Nanobody edits against a MerR family transcriptional regulator

The target was a MerR family transcriptional regulator from Flavobacteriia, possibly just one of its domains.

Target sequence: MKKPTVISIQQFCTHYDIPPSFIESLSDFDIIEIIVDDQKYIDVNQITIIEKMIRLHYDLNVNFEGLDVILNLLSRIENLQNEINSLHNKLDFHNHNLLT

Starting nanobody, numbered sequentially along the chain: QVQLVESGGGLVQAGGSLTLSCVASGRISRNYTFGWFRQAPGKEREFVAAIVWGDGRTNYADSVKGRFTISRDDAKNTVYLQMNSLKPEETAVYYCAAVHSLIPTSDPDKYSYWGQGTQVTVSS

This is the structural model for those sequences.
């Protein structure tokens, strides 16, 4: 069982040149989880989605309600892609068994 | 910031049924995924089932489809695993896991929180 690798909100926001209030707002809209210990941290597995949210908010002027909708849509797309890959693997296994 | 406690394990005859419970405490929201994993001695941890808390979307391992059902009870903050037609090879420690994600993933490395596990023994 692995412990999560985390980065403090301060370090993350300094690196990306964004206000910590942006990360707090993502958490308020349930887009990400903030881990509270001696400081506030984020799990590094969330960095990719946060980077997308930064671009959408700051470059395209999407509000936090819109970010929430986009999160759901992106997750639906990933689930469908996973299902397509699973079905392709089942077809490949079936075809292999017919040849052997 | 989620704590998970499994219960409901025990000894059951092959072909029997058992319901596992996972009580979650701490900060839980609709965008969490909960999963059940199992580990037999000397083997790697194996995915069993997952459910997205908010909308109930599920994913099942092929080996348990049609026999196992994952569900949740919002009022009790509890995730259930109903196991029917149990086989001796399903003897294992069953773990509840959670992650802030809308993907009911089978990858144990994606899960952030884990319970201590509950032993299930299926005798032949």
């Amino acid at each position: 069982m692995k412990k999560p690798t985390v980065i403090s909100i301060q370090q993350f926001c300094t690196h990306y040149d964004i206000p910590p209030s942006f990360i707090e707002s993502l958490s308020d809209f349930d887009i990400i989880e903030i881990i509270v210990d001696d400081q506030k941290y984020i799990d590094v597995n969330q960095i990719t989605i946060i980077e997308k949210m930064i671009r959408l908010h700051y470059d395209l002027n999407v509000n936090f309600e819109g970010l929430d909708v986009i999160l759901n849509l992106l997750s639906r797309i990933e689930n469908l892609q996973n299902e397509i890959n699973s079905l392709h693997n089942k077809l490949d296994f079936h075809n292999h068994n017919l040849l052997t | 910031q989620v704590q998970l406690v499994e219960s409901g394990g025990g000894l059951v005859q092959a072909g029997g049924s058992l319901t596992l419970s996972c009580v979650a405490s701490g900060r839980i929201s609709r965008n969490y995924t909960f999963g059940w994993f199992r580990q037999a001695p000397g083997k790697e941890r194996e995915f069993v089932a997952a459910i997205v808390w908010g909308d109930g979307r599920t994913n099942y391992a092929d080996s348990v489809k049609g026999r196992f059902t994952i569900s949740r009870d919002d009022a009790k903050n509890t995730v259930y695993l109903q196991m029917n037609s149990l086989k001796p090879e399903e003897t294992a420690v069953y773990y509840c896991a959670a992650v802030h994600s809308l993907i009911p993933t089978s990858d144990p490395d994606k899960y952030s929180y884990w319970g201590q596990g509950t032993q299930v023994t299926v005798s032949s």

All structures and effects described here were computed, not measured, and real binding may differ.

1. Phenylalanine in place of His100 and aspartate in place of Leu102, both in CDR3, gave a large predicted loss against the starting design, the first incumbent. His100 had hydrogen-bonded to target Asp30 and lain along the loop running to Glu33, while Leu102 had rested on the target helix at Leu71, Asn72 and Ser75. Phenylalanine cannot make those hydrogen bonds, but the mutant had no reliable placement from which to judge either edit.

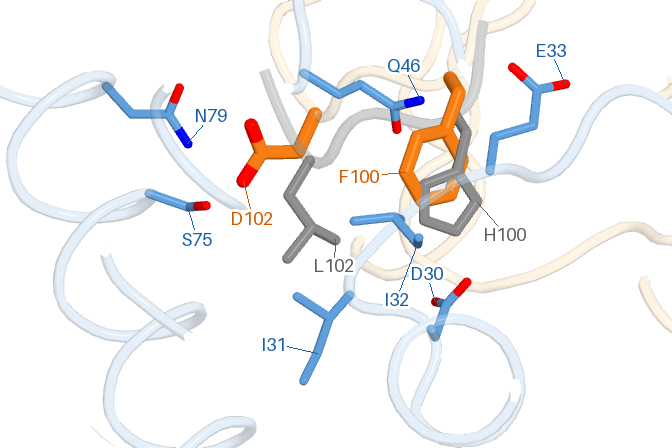
Phe100 and Asp102 near target Asp30, Glu33 and Ser75, with old side chains gray, new ones orange and target residues blue. In every panel, a dashed line is a polar contact in that particular model; only those that persist from model to model count as bonds in the text.

2. Glutamine in place of Arg30 in CDR1, with arginine in place of Tyr113 in CDR3, was predicted to be strongly deleterious. Arg30 had formed a salt bridge with target Asp68, and Tyr113 had lain against target Glu33 and hydrogen-bonded to it. The new arginine might have paired with that glutamate, yet no dependable complex emerged.

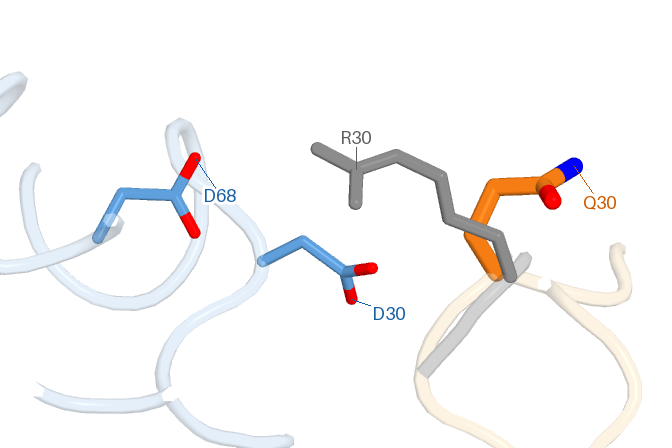
Gln30 in place of Arg30, overlaid on the incumbent's pose, with target Asp30 and Asp68.

3. With asparagine in place of Arg30 and glutamate in place of Tyr113, the modelled interaction got much weaker. The same contacts were at stake, and the binding mode again became uncertain. An acid at binder position 113 would face target Glu33, so repulsion may have contributed.

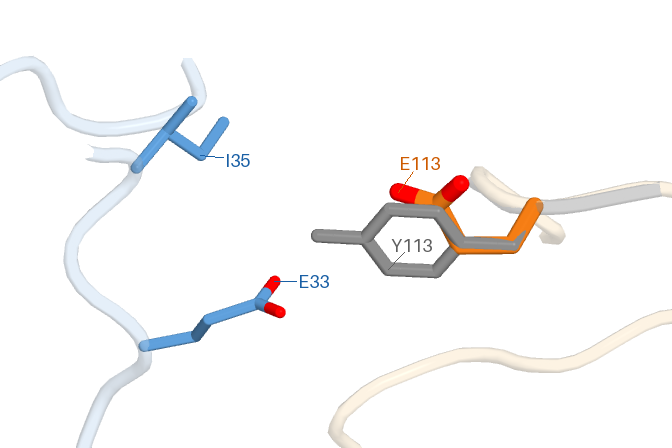
Glu113 in place of Tyr113, overlaid on the incumbent's pose, with target Glu33 and Ile35.

4. Histidine in place of Arg30 and leucine in place of Asn31 were expected to reduce affinity sharply. Asn31, in CDR1, had engaged both the side chain and backbone of target Asp30. Leucine has no polar group to offer there, and the neighbouring edit removed the arginine that reached target Asp68. The mutant could not be placed with any certainty.

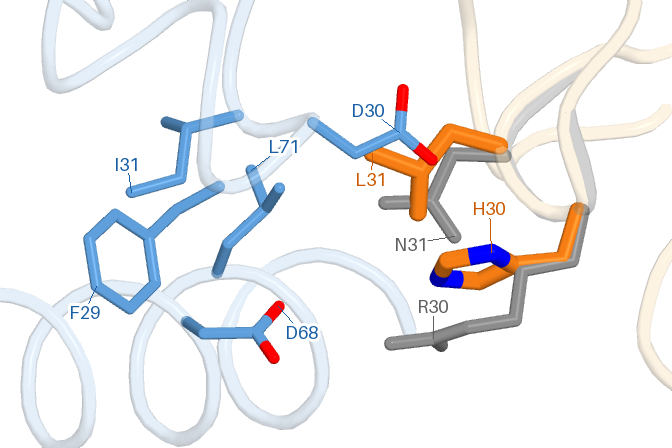
His30 and Leu31, overlaid on the incumbent's pose, with target Phe29, Asp30 and Asp68.

5. Tryptophan in place of Arg30 and alanine in place of Pro104 brought a large predicted loss. Pro104, in CDR3, had only grazed target Asn79, so the most evident contact given up was the salt bridge to target Asp68. Removing a proline can also loosen a loop, however, and no trustworthy complex was available to separate these possibilities.

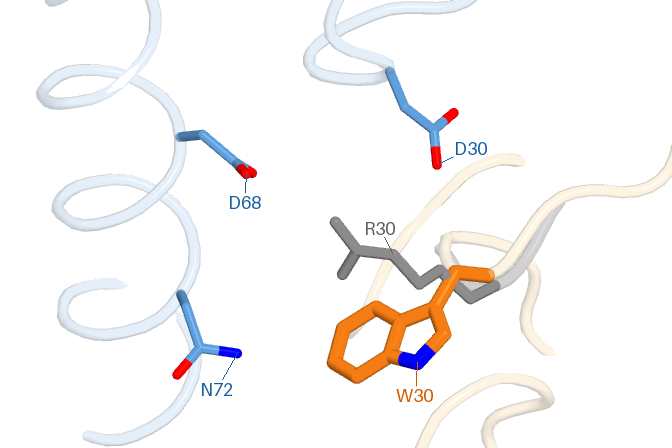
Trp30 in place of Arg30, overlaid on the incumbent's pose, with target Asp30, Asp68 and Asn72.

6. Tryptophan in place of His100, glutamate in place of Ile103 and lysine in place of Tyr113 were together predicted to be highly deleterious. Ile103 had sat against target Ser75 and Glu78, where a new acid risked repulsion. The other edits altered residues that gripped the target's loop from Asp30 to Glu33. With both patches disturbed, no convincing orientation was found.

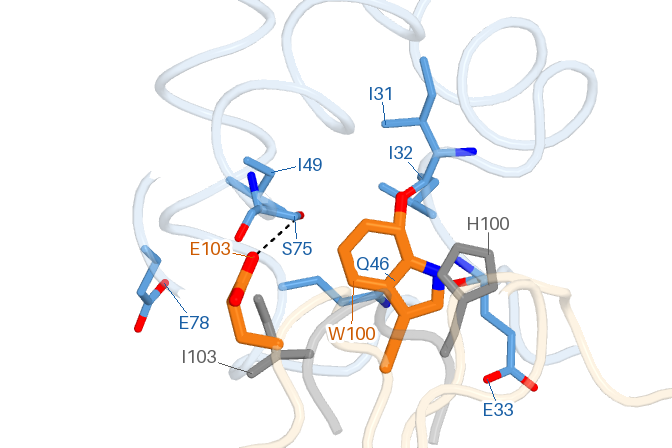
Trp100 and Glu103 near target Ile31, Ile32, Glu33, Ser75 and Glu78.

7. Valine in place of Ile103 and threonine in place of Pro104 yielded a predicted gain, and this mutant became the incumbent. Valine preserved the packing against target Ser75 and Glu78, while Thr104 made a new hydrogen bond from its backbone to target Asn79. Proline lacks a backbone NH, so replacing it plausibly let CDR3 fasten to the helix, although the valine may also have helped. Binder Leu102 lost touch with target Leu71.

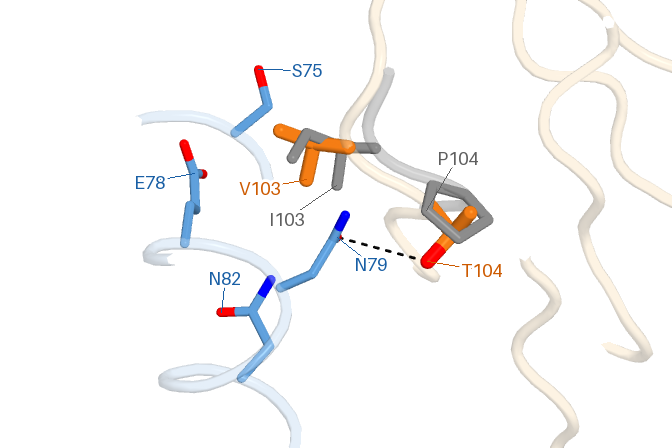
Val103 and Thr104 beside target Ser75, Glu78, Asn79 and Asn82.

8. Arginine in place of Thr104 and valine in place of Tyr113 made the modelled interaction far weaker. Arg104 kept the backbone bond to target Asn79 and added packing, but Val113 made no lasting contact where the tyrosine had held target Glu33. Binder Asn31 and His100 also lost some hydrogen bonding to target Asp30. This pattern suggested that the tyrosine helped brace the binder against the whole acidic loop.

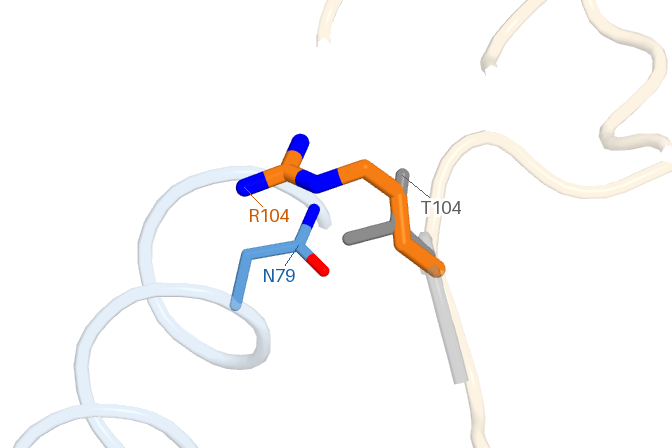
Arg104 in place of Thr104, with target Asn79.

9. Glutamine in place of Asp55 in CDR2, with serine in place of Val103, was expected to reduce affinity greatly. Gln55 merely brushed target Asn72, from a position that had made no consistent contact. Ser103 came away from target Ser75 and Glu78, and binder residues 102 and 104 lost their backbone bonds to target Asn79. A branched hydrophobic side chain at 103 probably helped seat this stretch of CDR3.

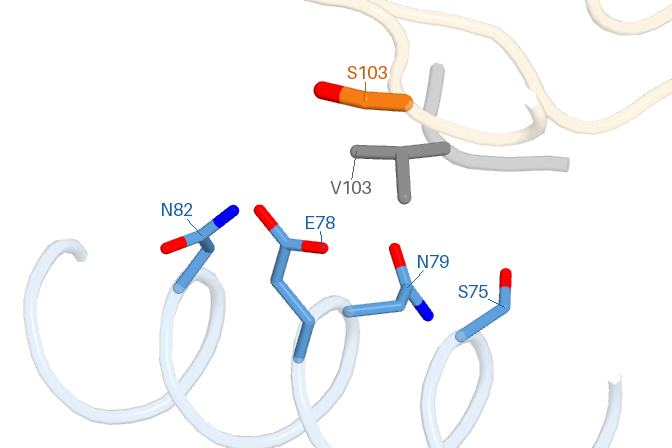
Ser103 in place of Val103, with target Ser75, Glu78, Asn79 and Asn82.

10. Asparagine in place of Arg30 and tryptophan in place of Arg57 were predicted to be beneficial, and both were carried forward. Arg57, in CDR2, had stood near the like-charged target Arg76, whereas Trp57 lay against target Asn79 and Leu80. Trading repulsion for broad aromatic packing was the likeliest explanation, though binder Asn31 lost a backbone bond to target Asp30. In the incumbent, Arg30 had no longer reached target Asp68 and only skimmed target Asp30, as did its replacement. The arginine was therefore dispensable in this background.

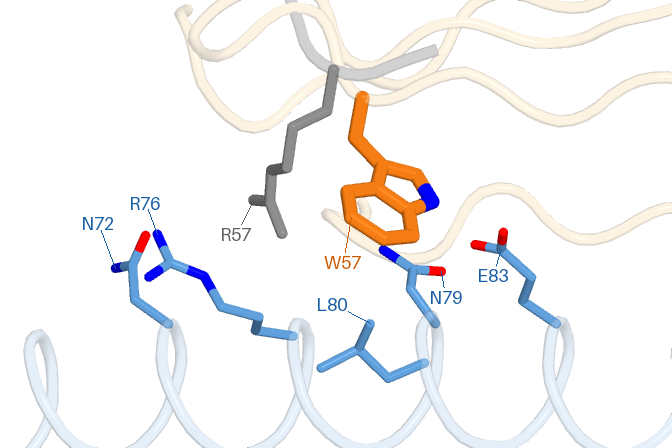
Trp57 in place of Arg57, with target Arg76, Asn79, Leu80 and Glu83.

11. Asparagine in place of Gly54, tyrosine in place of His100 and aspartate in place of Leu102 produced a large predicted loss. Gly54, in CDR2, had made no stable contact, but His100 had held the target's Asp30 loop, and Leu102 had lain along target Leu71, Asn72 and Ser75 with its backbone bonded to target Asn79. As in the first mutant, editing both CDR3 positions left the placement unresolved.

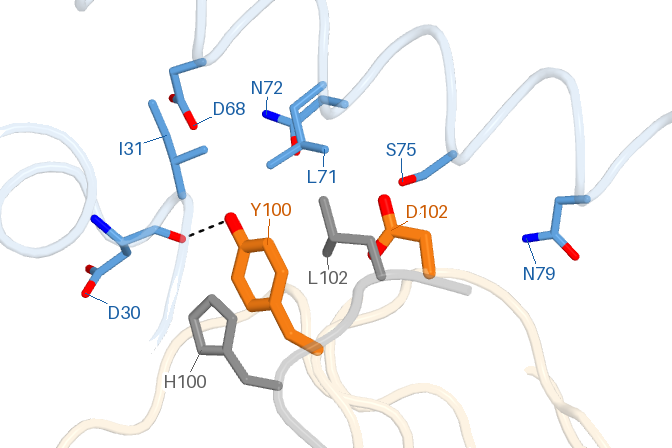
Tyr100 and Asp102 near target Asp30, Ile31, Leu71, Asn72 and Ser75.

12. Histidine in place of Trp57 and lysine in place of Ser112 weakened the modelled interaction markedly. The smaller, more polar histidine would cover less of target Asn79 and Leu80. Ser112, in CDR3, had been only marginally in touch with target Asp43, and any attraction the lysine offered was not enough to give a well-defined complex.

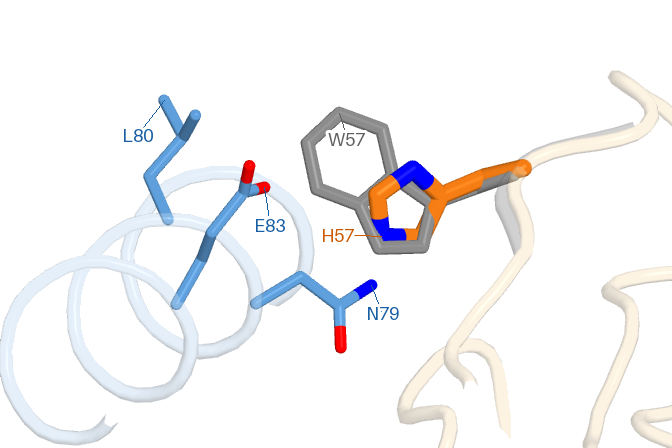
His57 in place of Trp57, overlaid on the incumbent's pose, with target Asn79, Leu80 and Glu83.

13. Lysine in place of Ser29, tyrosine in place of His100 and glutamate in place of Leu102 were predicted to be severely deleterious. Ser29, in CDR1, had hydrogen-bonded to target Asp30, as had His100, so the mutant altered both of these partners along with the leucine on the target helix. No credible arrangement resulted, and the share of each edit remained unclear.

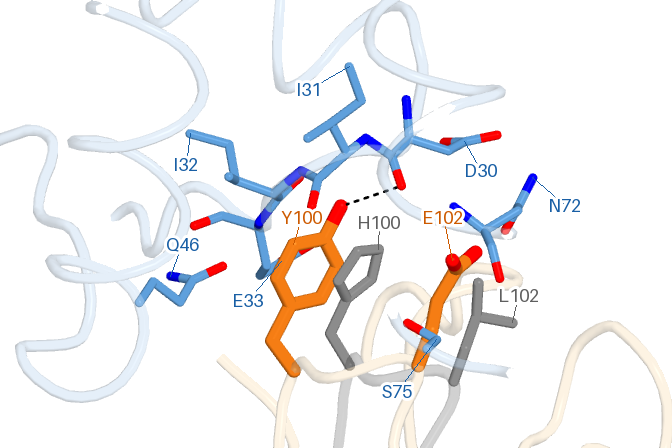
Tyr100 and Glu102 near target Asp30, Glu33, Asn72 and Ser75.

14. Proline in place of Leu102, isoleucine in place of Thr104 and aspartate in place of Ser112 were expected to reduce affinity. The backbone bonds to target Asn79 survived, but Pro102 no longer met target Asn72, and Ile104 lacked the side-chain hydrogen bond that the incumbent's threonine had made to target Asn79. Asp112 touched target Pro4 but sat close to the target acids Glu33 and Asp43, and binder His100 drew away from target Ile31. These costs apparently outweighed a new salt bridge between binder Asp55 and target Arg76.

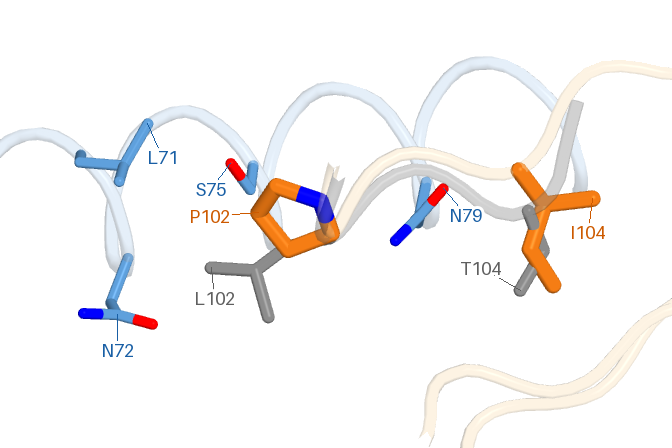
Pro102 and Ile104 beside target Leu71, Asn72, Ser75 and Asn79.

15. Arginine in place of Asn31 and tyrosine in place of His100 resulted in a predicted loss. Arg31 kept the asparagine's contacts with target Asp30, reached target Leu71 and formed a salt bridge with target Asp68. Tyr100 still lay along the target loop and bonded to its backbone, but no longer hydrogen-bonded to the Asp30 side chain. That missing bond, or the bulkier ring, may have outweighed the arginine's additions.

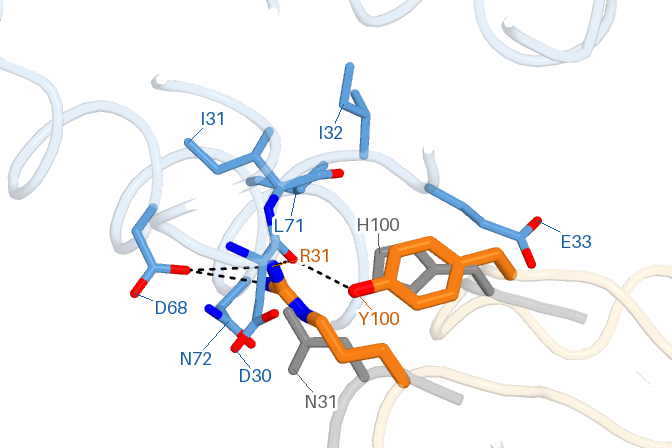
Arg31 and Tyr100 among target Asp30, Glu33, Asp68 and Leu71.

16. Arginine in place of Asn31, glutamate in place of Asp55 and aspartate in place of Leu102 were expected to enhance affinity, making this mutant the incumbent. Arg31 again paired with target Asp68 and lay against target Asp30 and Leu71, now hydrogen-bonding to target Asn72 and the backbones of target Phe29, Asp30 and Asp68. The longer Glu55 formed a salt bridge with target Arg76. Asp102 exchanged the leucine's packing for a hydrogen bond to target Ser75 and kept the backbone bond to target Asn79. Elsewhere, binder Lys65 left the like-charged target Lys90 and bonded to target Ser86, and binder Lys110 bonded through its backbone to target Asn45. Binder Asp62 lost contact with target Lys90, and binder His100 released the backbone of target Asp30 but kept hold of its side chain. No edit could be credited alone, but the result suggested that earlier losses with Arg31 or Asp102 depended on the accompanying edits, which had always included replacing His100.

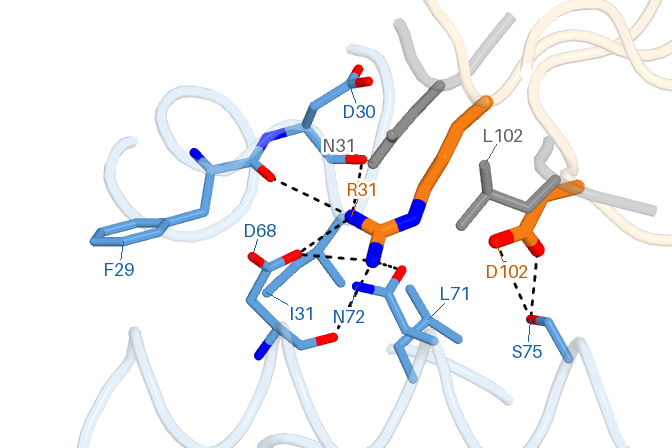
Arg31 and Asp102 among target Phe29, Asp30, Asp68, Asn72 and Ser75.

17. Glycine in place of Tyr32 in CDR1 and phenylalanine in place of Tyr113 caused a large predicted loss. Both tyrosines had pressed against target Glu33 and hydrogen-bonded to it. Glycine removed one side chain entirely and phenylalanine removed the other's hydroxyl, which probably explained why the binder found no settled position.

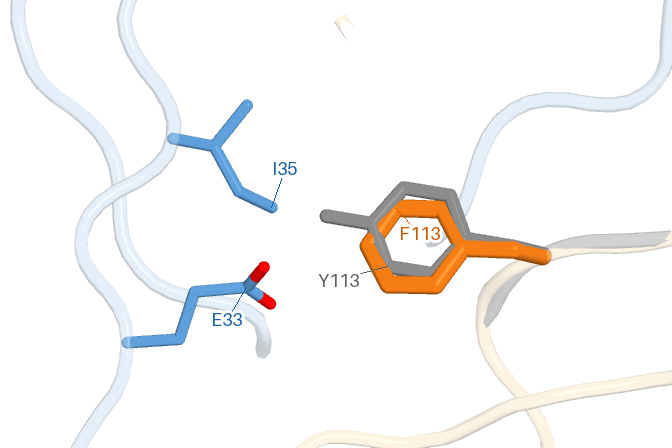
Phe113 in place of Tyr113, overlaid on the incumbent's pose, with target Glu33 and Ile35.

18. With arginine in place of Ser29 and tyrosine in place of Trp57, the modelled interaction got weaker. Arg29 replaced the serine's hydrogen bond to target Asp30 with a salt bridge and also bonded to the backbone of target Ser27. Tyr57 touched target Arg76 and Asn79 but gave up target Leu80, perhaps the costlier change. Binder Arg31 gained a backbone bond to target Asp30, but binder Lys65 moved back near target Lys90, and binder Lys110 lost its bond to target Asn45.

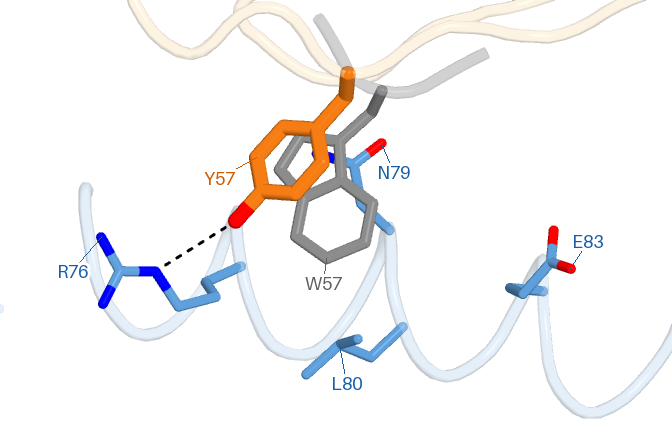
Tyr57 in place of Trp57, with target Arg76, Asn79, Leu80 and Glu83.

The best design was mutant 16, which carried Asn30, Arg31, Glu55, Trp57, Asp102, Val103 and Thr104. It represented a large predicted gain over the start, and its interface was modelled with confidence.

Final sequence: QVQLVESGGGLVQAGGSLTLSCVASGRISNRYTFGWFRQAPGKEREFVAAIVWGEGWTNYADSVKGRFTISRDDAKNTVYLQMNSLKPEETAVYYCAAVHSDVTTSDPDKYSYWGQGTQVTVSS

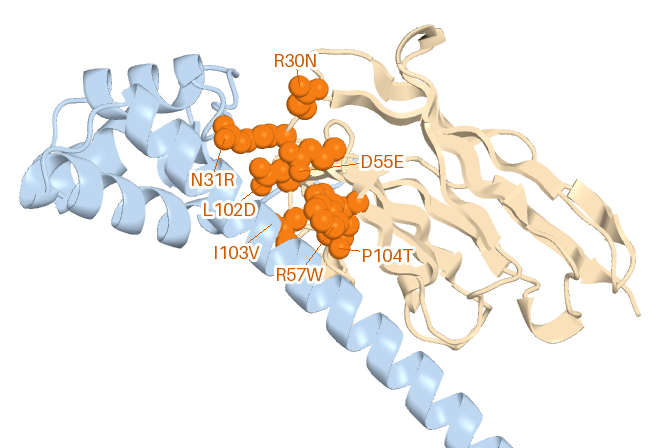
The final complex, with the target pale blue, the binder pale orange and side chains that differ from the start as orange spheres.

The predictions favored a binder that held both the target's acidic loop and its helix from Asp68 onward. At the loop, they favored hydrogen-bonding side chains: binder Ser29 and His100 for target Asp30, and binder Tyr32 and Tyr113 for target Glu33. Arginine at binder position 31 linked the loop to target Asp68, while position 30 needed no charge in the later designs.

Along the helix, they favored glutamate at binder position 55 opposite target Arg76, tryptophan at 57 over target Asn79 and Leu80, a branched hydrophobic residue at 103, and threonine at 104 with its backbone free to bond to target Asn79. Binder position 102 accepted leucine or, alongside His100, Arg31 and Glu55, aspartate. Though always judged from combined edits, the changes to avoid were replacing His100 or either tyrosine, serine at 103, a smaller ring at 57, and putting like charges near target Glu33, Asp43, Arg76 or Glu78.